Interviewer: The target is a UBA domain-containing protein from Endopterygota.

Target sequence: MAATSSSVPKISNNVNATITNTQNILPSDKFSEADIREITALGFSREQVIFELRRFNGDKTQATAALFAKSLTF

Starting antibody Fv: VH: QVQLQQSGSELVRPGASVKLSCKASGYSSAVFAIHWVKQRPGQGLEWIGTIEFYFSSTYYDEKFKNKATLTVDTSSSTAFMQLSSLTSEDSAVYFCTRKVVLFPTGKTKRYWGQGTLVTVSA VL: QAVVTQESALTTSPGETVTLTCRSSTGAVVDGERVNWVQEKPDHFFTGLIGDGNNRNPGVPARFSGSLIGHKAALTITGAQTEDESVYFCALRFGRLTVFGGGTKLTVL

A model of the two together, with the target as the first chain:
């Protein structure tokens, strides 16, 4: 395990200053490399995908909807 | 730095067509969309439609679906809008706009092109 | 078919709090993710203020905030300044489509 868990297993609503590493999965994350690959296969970057998966506690449907909204809609 | 550079002003006759361009630069994401907006003198904004670079899908406001045609050249990151069968009602400034996700915050920032003036005159 | 309605004009004074509203003809605005606020400064200079869940665009002063009030989207300027005199547009998403309001001309006297 490359990183130690520093957070409890719940979604944080912290402001910008608490948003951290979007390059690697953390022990507290509720998603896997396979989940990331499924969404990056749609054309989104790894950073975008990890950010949204973390925000939605591993929910791929909600993460994907957010990626479409932030990238494509007005 | 993110930029949307629009083509220069156009003076055209009624019944003609014009093709406007919007070149996106300064951001490397492949999945984004360009939205087009019309502003007639002294009036508010009208959303025309959007084109998605990665997916090549287009969506139009009903008012514009027989007026505007959106295309892209992905190799140059340039969006195009062709306006057909021009009338005086098409005289306006046309803007392109996009949003960009900034990391690590995940916040979006909206960028606007400088606008292209189209004047339809006999 | 949706019509998005804003106050046509509002007047405020420096230091006052003013709230602009944005209503949809199709019903209550209950989802802040579909609300965008845009400022037009002289000579067609447009900047994004608020979008994607009532989040300020980076660089927008903290006196600007987005919210849902009653059945409308709202832009609040807390402690208005003379440079805030502008036209403010809301834009509401309906799926992949977007509809602008008519714009509110804010005068700061």
């Amino acid at each position: 395990m490359a990183a130690t868990s520093s957070s409890v297993p719940k979604i944080s609503n912290n402001v910008n200053a608490t948003i951290t590493n979007t390059q690697n999965i953390l022990p507290s994350d509720k998603f896997s490399e396979a989940d990331i690959r499924e969404i990056t296969a749609l054309g989104f970057s790894r950073e975008q995908v990890i950010f949204e998966l973390r925000r939605f506690n591993g929910d791929k449907t909600q993460a994907t909807a957010a990626l479409f909204a932030k990238s494509l809609t007005f | 730095q993110v930029q949307l550079q629009q083509s220069g002003s156009e003076l055209v006759r009624p019944g003609a067509s014009v093709k406007l361009s919007c070149k996106a630069s300064g951001y490397s994401s492949a999945v984004f969309a360009i939205h087009w907006v019309k502003q007639r003198p002294g009036q508010g904004l009208e959303w025309i439609g959007t084109i998605e670079f990665y997916f090549s899908s287009t969506y139009y406001d009903e008012k514009f679906k027989n007026k505007a045609t959106l295309t892209v050249d992905t190799s140059s990151s340039t969006a195009f809008m062709q306006l057909s069968s021009l009338t005086s009602e098409d005289s306006a400034v046309y803007f392109c706009t996009r949003k960009v996700v900034l990391f690590p915050t995940g916040k979006t920032k909206r960028y606007w092109g400088q606008g292209t003036l189209v004047t339809v005159s006999a | 078919q949706a019509v998005v309605t804003q106050e046509s004009a509002l007047t405020t004074s420096p230091g006052e709090t003013v709230t602009l509203t944005c209503r949809s003809s199709t019903g209550a605005v209950v989802d802040g993710e579909r609300v965008n606020w845009v400022q037009e400064k002289p000579d067609h200079f447009f900047t994004g203020l608020i979008g994607d869940g009532n989040n300020r665009n980076p660089g927008v002063p903290a006196r600007f905030s987005g919210s849902l009030i009653g059945h409308k989207a709202a832009l609040t300027i807390t402690g208005a300044q003379t440079e805030d005199e502008s036209v403010y547009f809301c834009a509401l998403r309906f799926g992949r489509l977007t509809v602008f309001g008519g714009g509110t001309k804010l005068t700061v006297l």

Designer: All structures and outcomes here come from computed predictions, not from measurements of affinity.

Interviewer: Numbering each chain sequentially, what happens with heavy-chain F103I and light-chain D52Y?

Designer: Predicted binding is stronger, making this the running best. In CDR-H3, Ile103 keeps target Glu47 and Gln48 but trades Phe51 for Thr22. In CDR-L2, Asp52 only grazed target Ala69, whereas Tyr52 rests against Ala69 and Lys70. That added packing may outweigh the hydrogen bonds lost by heavy-chain Ala33 and light-chain Arg93, though neither substitution can be credited alone.

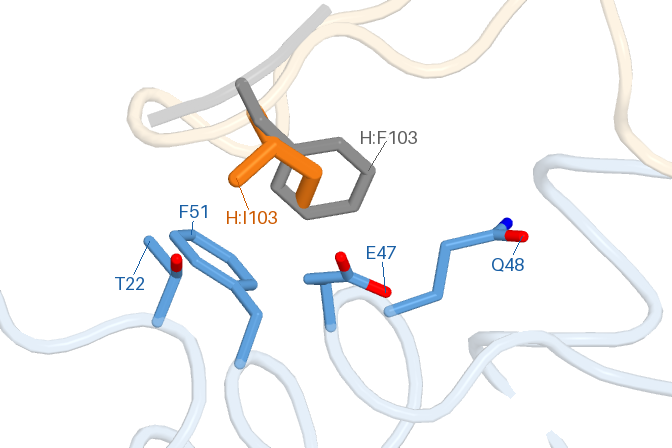
Heavy-chain F103I, old side chain gray and new orange, with target Thr22, Glu47, Gln48 and Phe51 in blue. The close-ups each come from a single predicted structure, whose polar contacts are dashed; the text goes by what most predictions agree on, which may be fewer bonds.

Interviewer: What about heavy-chain Y54N with light-chain T98L?

Designer: The pair is expected to reduce affinity. In CDR-H2, Asn54 replaces aromatic packing on target Leu42 and Gly43 with a hydrogen bond to Leu42's backbone. Leu98 still meets target Phe74, but heavy-chain Trp47 loses that contact, and heavy-chain His35 loses its bonds to the target backbone.

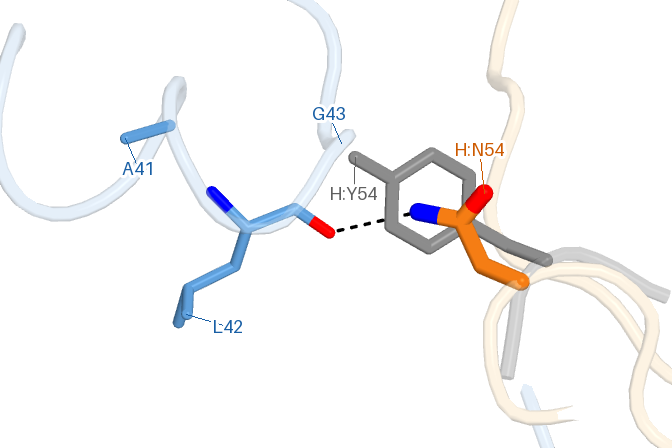
Heavy-chain Y54N with target Ala41, Leu42 and Gly43.

Interviewer: And heavy-chain T97M with I103Y?

Designer: Predicted binding is weaker. Met97 lies against target Phe74, as threonine did, while Tyr103 regains target Phe51 and gives up Thr22. CDR-H1 gains contacts elsewhere but loses His35's hydrogen bonds, suggesting that the bulkier pair shifts the fit.

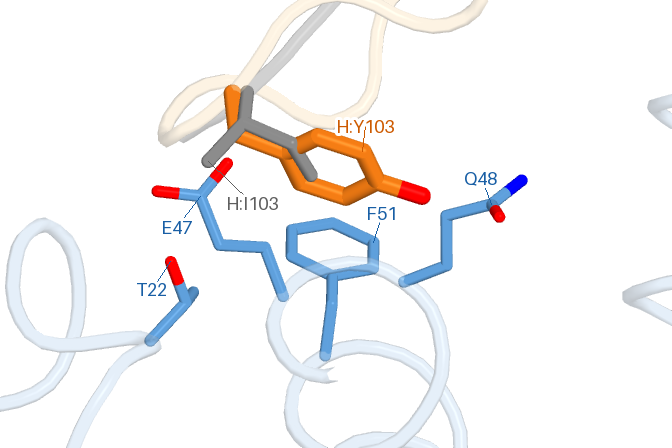
Heavy-chain I103Y with target Thr22, Glu47, Gln48 and Phe51.

Interviewer: How do heavy-chain P104I and T105N fare?

Designer: They are expected to reduce affinity. Both CDR-H3 positions only skim the target, before and after. However, neighboring Val101 loses target Gln48 and Ile103 loses target Thr22, so the cost may lie in loop shape.

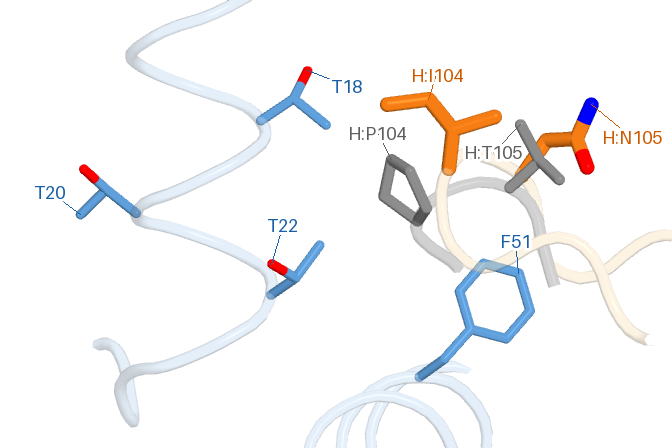
Heavy-chain P104I and T105N with target Thr18, Thr20, Thr22 and Phe51.

Interviewer: What follows from heavy-chain H35Q and K99Y?

Designer: Predicted binding is far weaker, and no reliable pose emerges. His35 hydrogen-bonded to the backbone of target Leu72 and Phe74, and Lys99 to that of Ala69, Thr73 and Phe74. Replacing both probably dismantles the polar network holding the target's tail, though their shares cannot be separated.

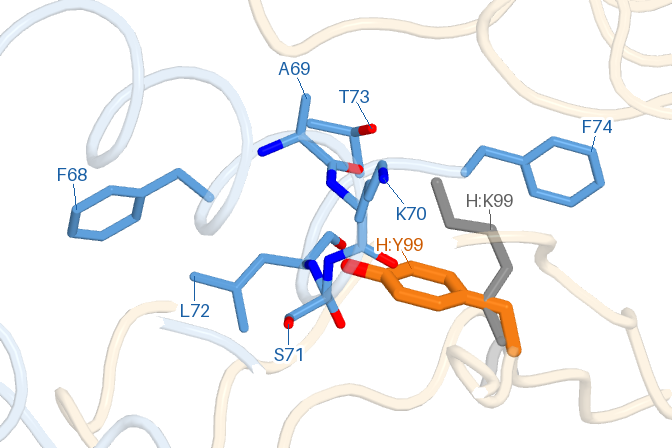
Heavy-chain K99Y, laid onto the earlier design's pose, with target Phe68 through Phe74.

Interviewer: Suppose heavy-chain P104D accompanies the light-chain reversion Y52D?

Designer: That is expected to reduce affinity. Asp104 is peripheral, like the proline, and Asp52 gives up packing on target Ala69 and Lys70. The hydrogen bonds lost in the first trial return, evidently without compensating.

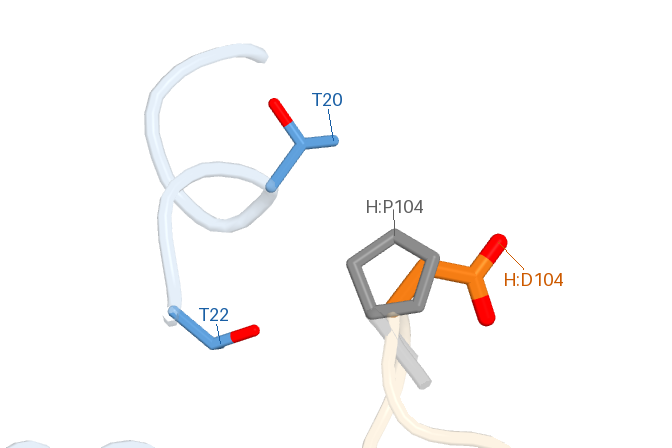
Heavy-chain P104D with target Thr20 and Thr22.

Interviewer: What does heavy-chain G106V do?

Designer: Predicted binding is weaker. Val106 keeps glycine's backbone hydrogen bond to target Lys70 and adds contact with Phe51, but heavy-chain Ile103 loses target Thr22. A branched side chain may distort this part of CDR-H3.

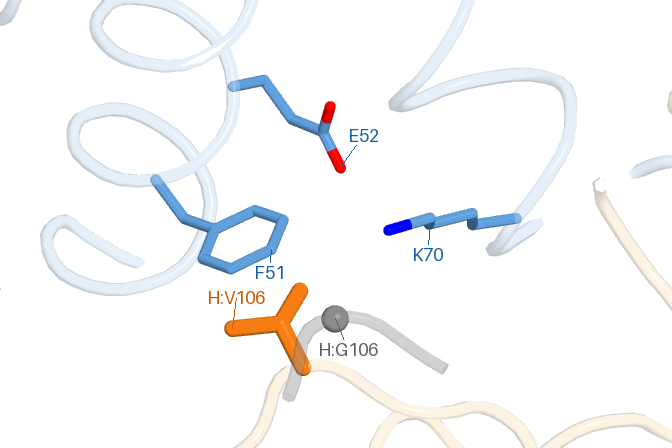
Heavy-chain G106V with target Phe51, Glu52 and Lys70.

Interviewer: And light-chain Y52I?

Designer: Predicted binding is essentially unchanged, so Tyr52 stays. Isoleucine covers the same target residues, Ala69 and Lys70, and heavy-chain Ala33 recovers its backbone bond to target Ser71. Nonpolar bulk seems sufficient here, with or without a ring.

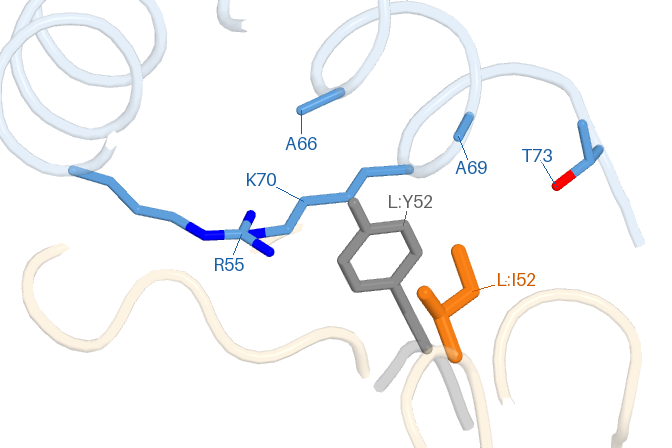
Light-chain Y52I with target Arg55, Ala66, Ala69, Lys70 and Thr73.

Interviewer: What about heavy-chain G106D?

Designer: It is expected to reduce affinity sharply. Glycine's backbone bonded to target Lys70, but with aspartate the complex cannot be placed confidently. Taken with valine, this suggests a need for glycine's small size or flexibility, even beside a positive lysine.

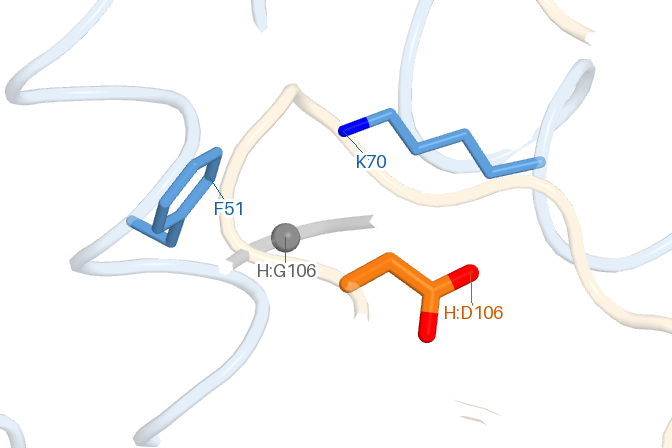
Heavy-chain G106D, laid onto the earlier design's pose, with target Phe51 and Lys70.

Interviewer: How does heavy-chain I103K do with light-chain T98V?

Designer: Predicted binding is weaker. Lys103 forms a salt bridge with target Glu47 but abandons Thr22 and Gln48. Val98 stays against target Phe74, while heavy-chain Trp47 and Trp112 lose it. The charge pair apparently cannot repay the lost packing.

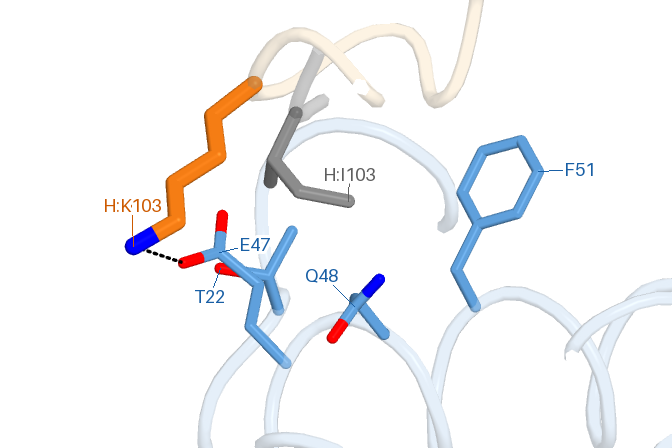
Heavy-chain I103K with target Thr22, Glu47, Gln48 and Phe51.

Interviewer: What comes of heavy-chain S29V and light-chain E33D?

Designer: Expected affinity stays about level, and neither is kept. Ser29 only brushed target Gln48, and Val29 has no lasting contact. Neither acid at light-chain position 33 engages the target steadily, so little changes.

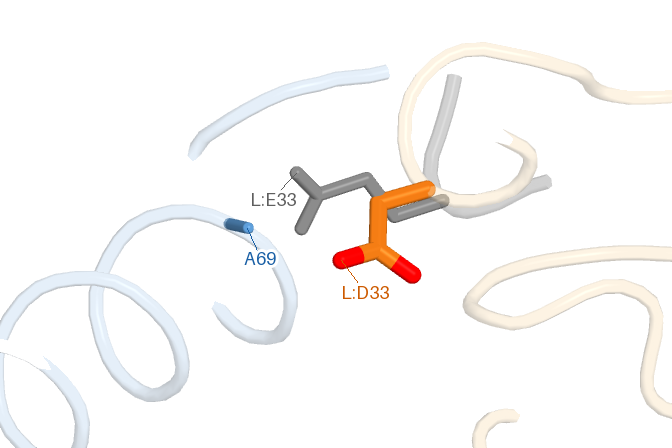
Light-chain E33D with target Ala69.

Interviewer: And light-chain R93F?

Designer: This substitution is expected to reduce affinity. In CDR-L3, phenylalanine sits against target Thr73 as arginine did. Heavy-chain contacts rearrange, with gains at Ala30 and Val31 but losses at His35, Tyr54 and Val101. Perhaps the rigid ring nudges the target; the local contact explains little.

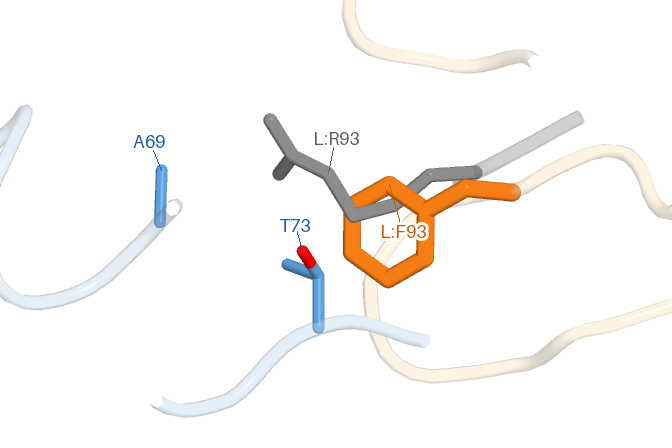
Light-chain R93F with target Ala69 and Thr73.

Interviewer: What does heavy-chain P104G change?

Designer: Predicted binding is weaker. Glycine skims target Thr22 and Phe51 just as proline did, yet heavy-chain Val101 and Ile103 lose target Gln48 and Thr22, respectively. This lone substitution suggests that proline's rigidity positions its neighbors, consistent with the isoleucine and aspartate trials.

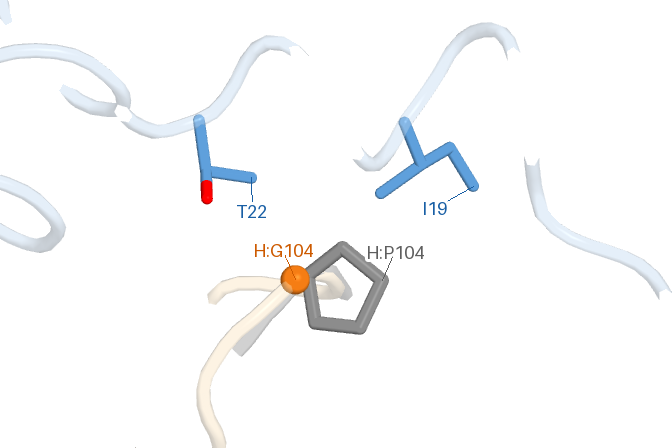
Heavy-chain P104G, with the old binder laid onto the new pose, beside target Ile19 and Thr22.

Interviewer: What about heavy-chain V31I with R110S?

Designer: There is no clear change in predicted binding, so the running best stands. Ile31 matches valine's contacts with target Gly43, Phe44 and Leu72, while Ser110 gives up arginine's contact with target Phe74. Light-chain Arg93 gains a bond to target Thr73. Heavy-chain His35 loses its hydrogen bonds here too, so that loss alone need not be costly.

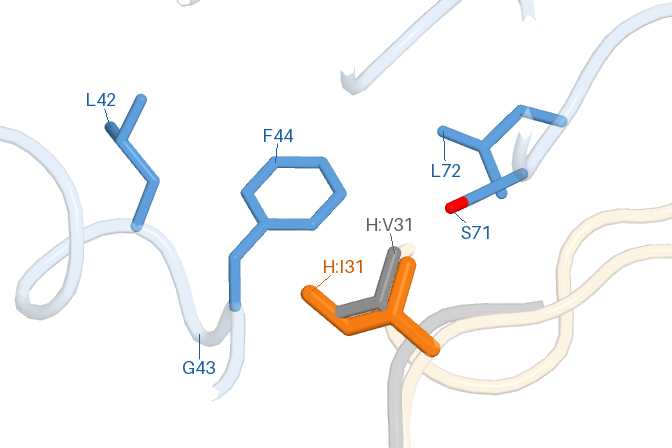
Heavy-chain V31I with target Leu42, Gly43, Phe44, Ser71 and Leu72.

Interviewer: How does heavy-chain A33R fare?

Designer: Predicted binding is much weaker. In CDR-H1, Arg33 retains alanine's contact with target Leu72 and adds a bond to its backbone. Nearby His35, however, loses both its hydrogen bonds and its packing on target Thr73. The long, charged side chain probably crowds a space suited to alanine.

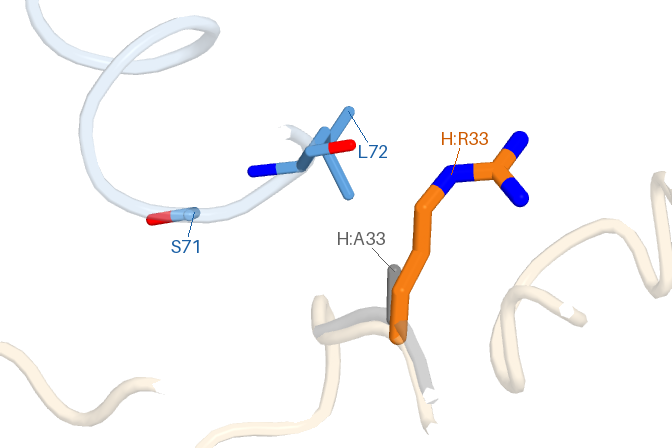
Heavy-chain A33R with target Ser71 and Leu72.

Interviewer: And heavy-chain V101Y?

Designer: It is expected to enhance affinity and becomes the running best. Valine touched target Gln48 and Lys70. Tyrosine keeps both, reaches target Glu52 and Leu67, and hydrogen-bonds to Glu52 and, through its own backbone, to Gln48. Heavy-chain Ile103 also gains target Phe51. A ring with a polar tip seems well matched to this mixed helical surface.

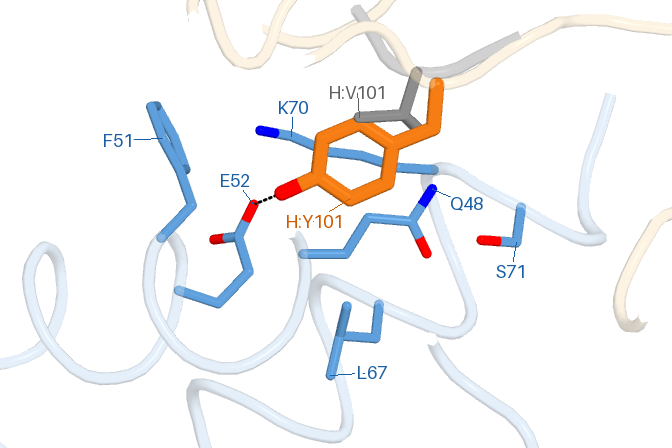
Heavy-chain V101Y with target Gln48, Phe51, Glu52, Leu67, Lys70 and Ser71.

Interviewer: Which design is best overall?

Designer: The one carrying heavy-chain V101Y and F103I with light-chain D52Y. Its predicted binding is far stronger than the starting design's, with a confidently modelled interface.

Final sequence: VH: QVQLQQSGSELVRPGASVKLSCKASGYSSAVFAIHWVKQRPGQGLEWIGTIEFYFSSTYYDEKFKNKATLTVDTSSSTAFMQLSSLTSEDSAVYFCTRKVYLIPTGKTKRYWGQGTLVTVSA VL: QAVVTQESALTTSPGETVTLTCRSSTGAVVDGERVNWVQEKPDHFFTGLIGYGNNRNPGVPARFSGSLIGHKAALTITGAQTEDESVYFCALRFGRLTVFGGGTKLTVL

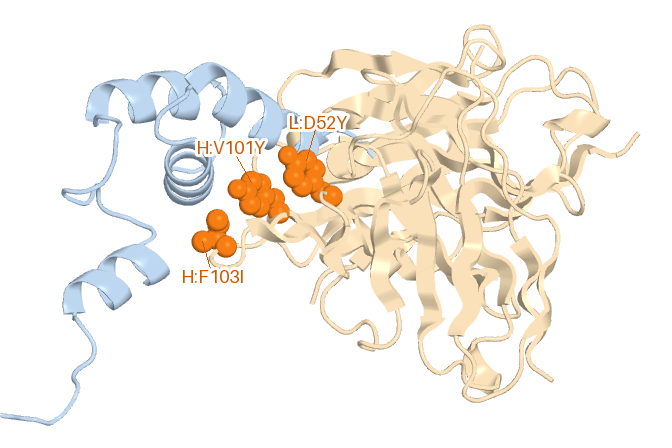
The final complex, target pale blue and binder pale orange, with side chains that differ from the start as orange spheres.

Interviewer: What does this target want from a binder?

Designer: The predictions favor enclosing its terminal Phe74 with residues including heavy-chain Trp47 and Trp112 and light-chain Phe100, while heavy-chain His35 and Lys99 hydrogen-bond to the tail's backbone. They favor small heavy-chain Ala33 beside target Leu72, and retaining light-chain Arg93 against target Thr73.

Along the helices, they favor tyrosine at heavy-chain 101 and, less certainly, isoleucine at 103, supported by Pro104 and Gly106. Light-chain 52 suits tyrosine or isoleucine against target Ala69 and Lys70.

They disfavor crowding heavy-chain positions 33 and 106, removing Pro104, or replacing His35 and Lys99 together. Trading packing for an isolated hydrogen bond or salt bridge also appears unrewarding, although those trials involve paired substitutions.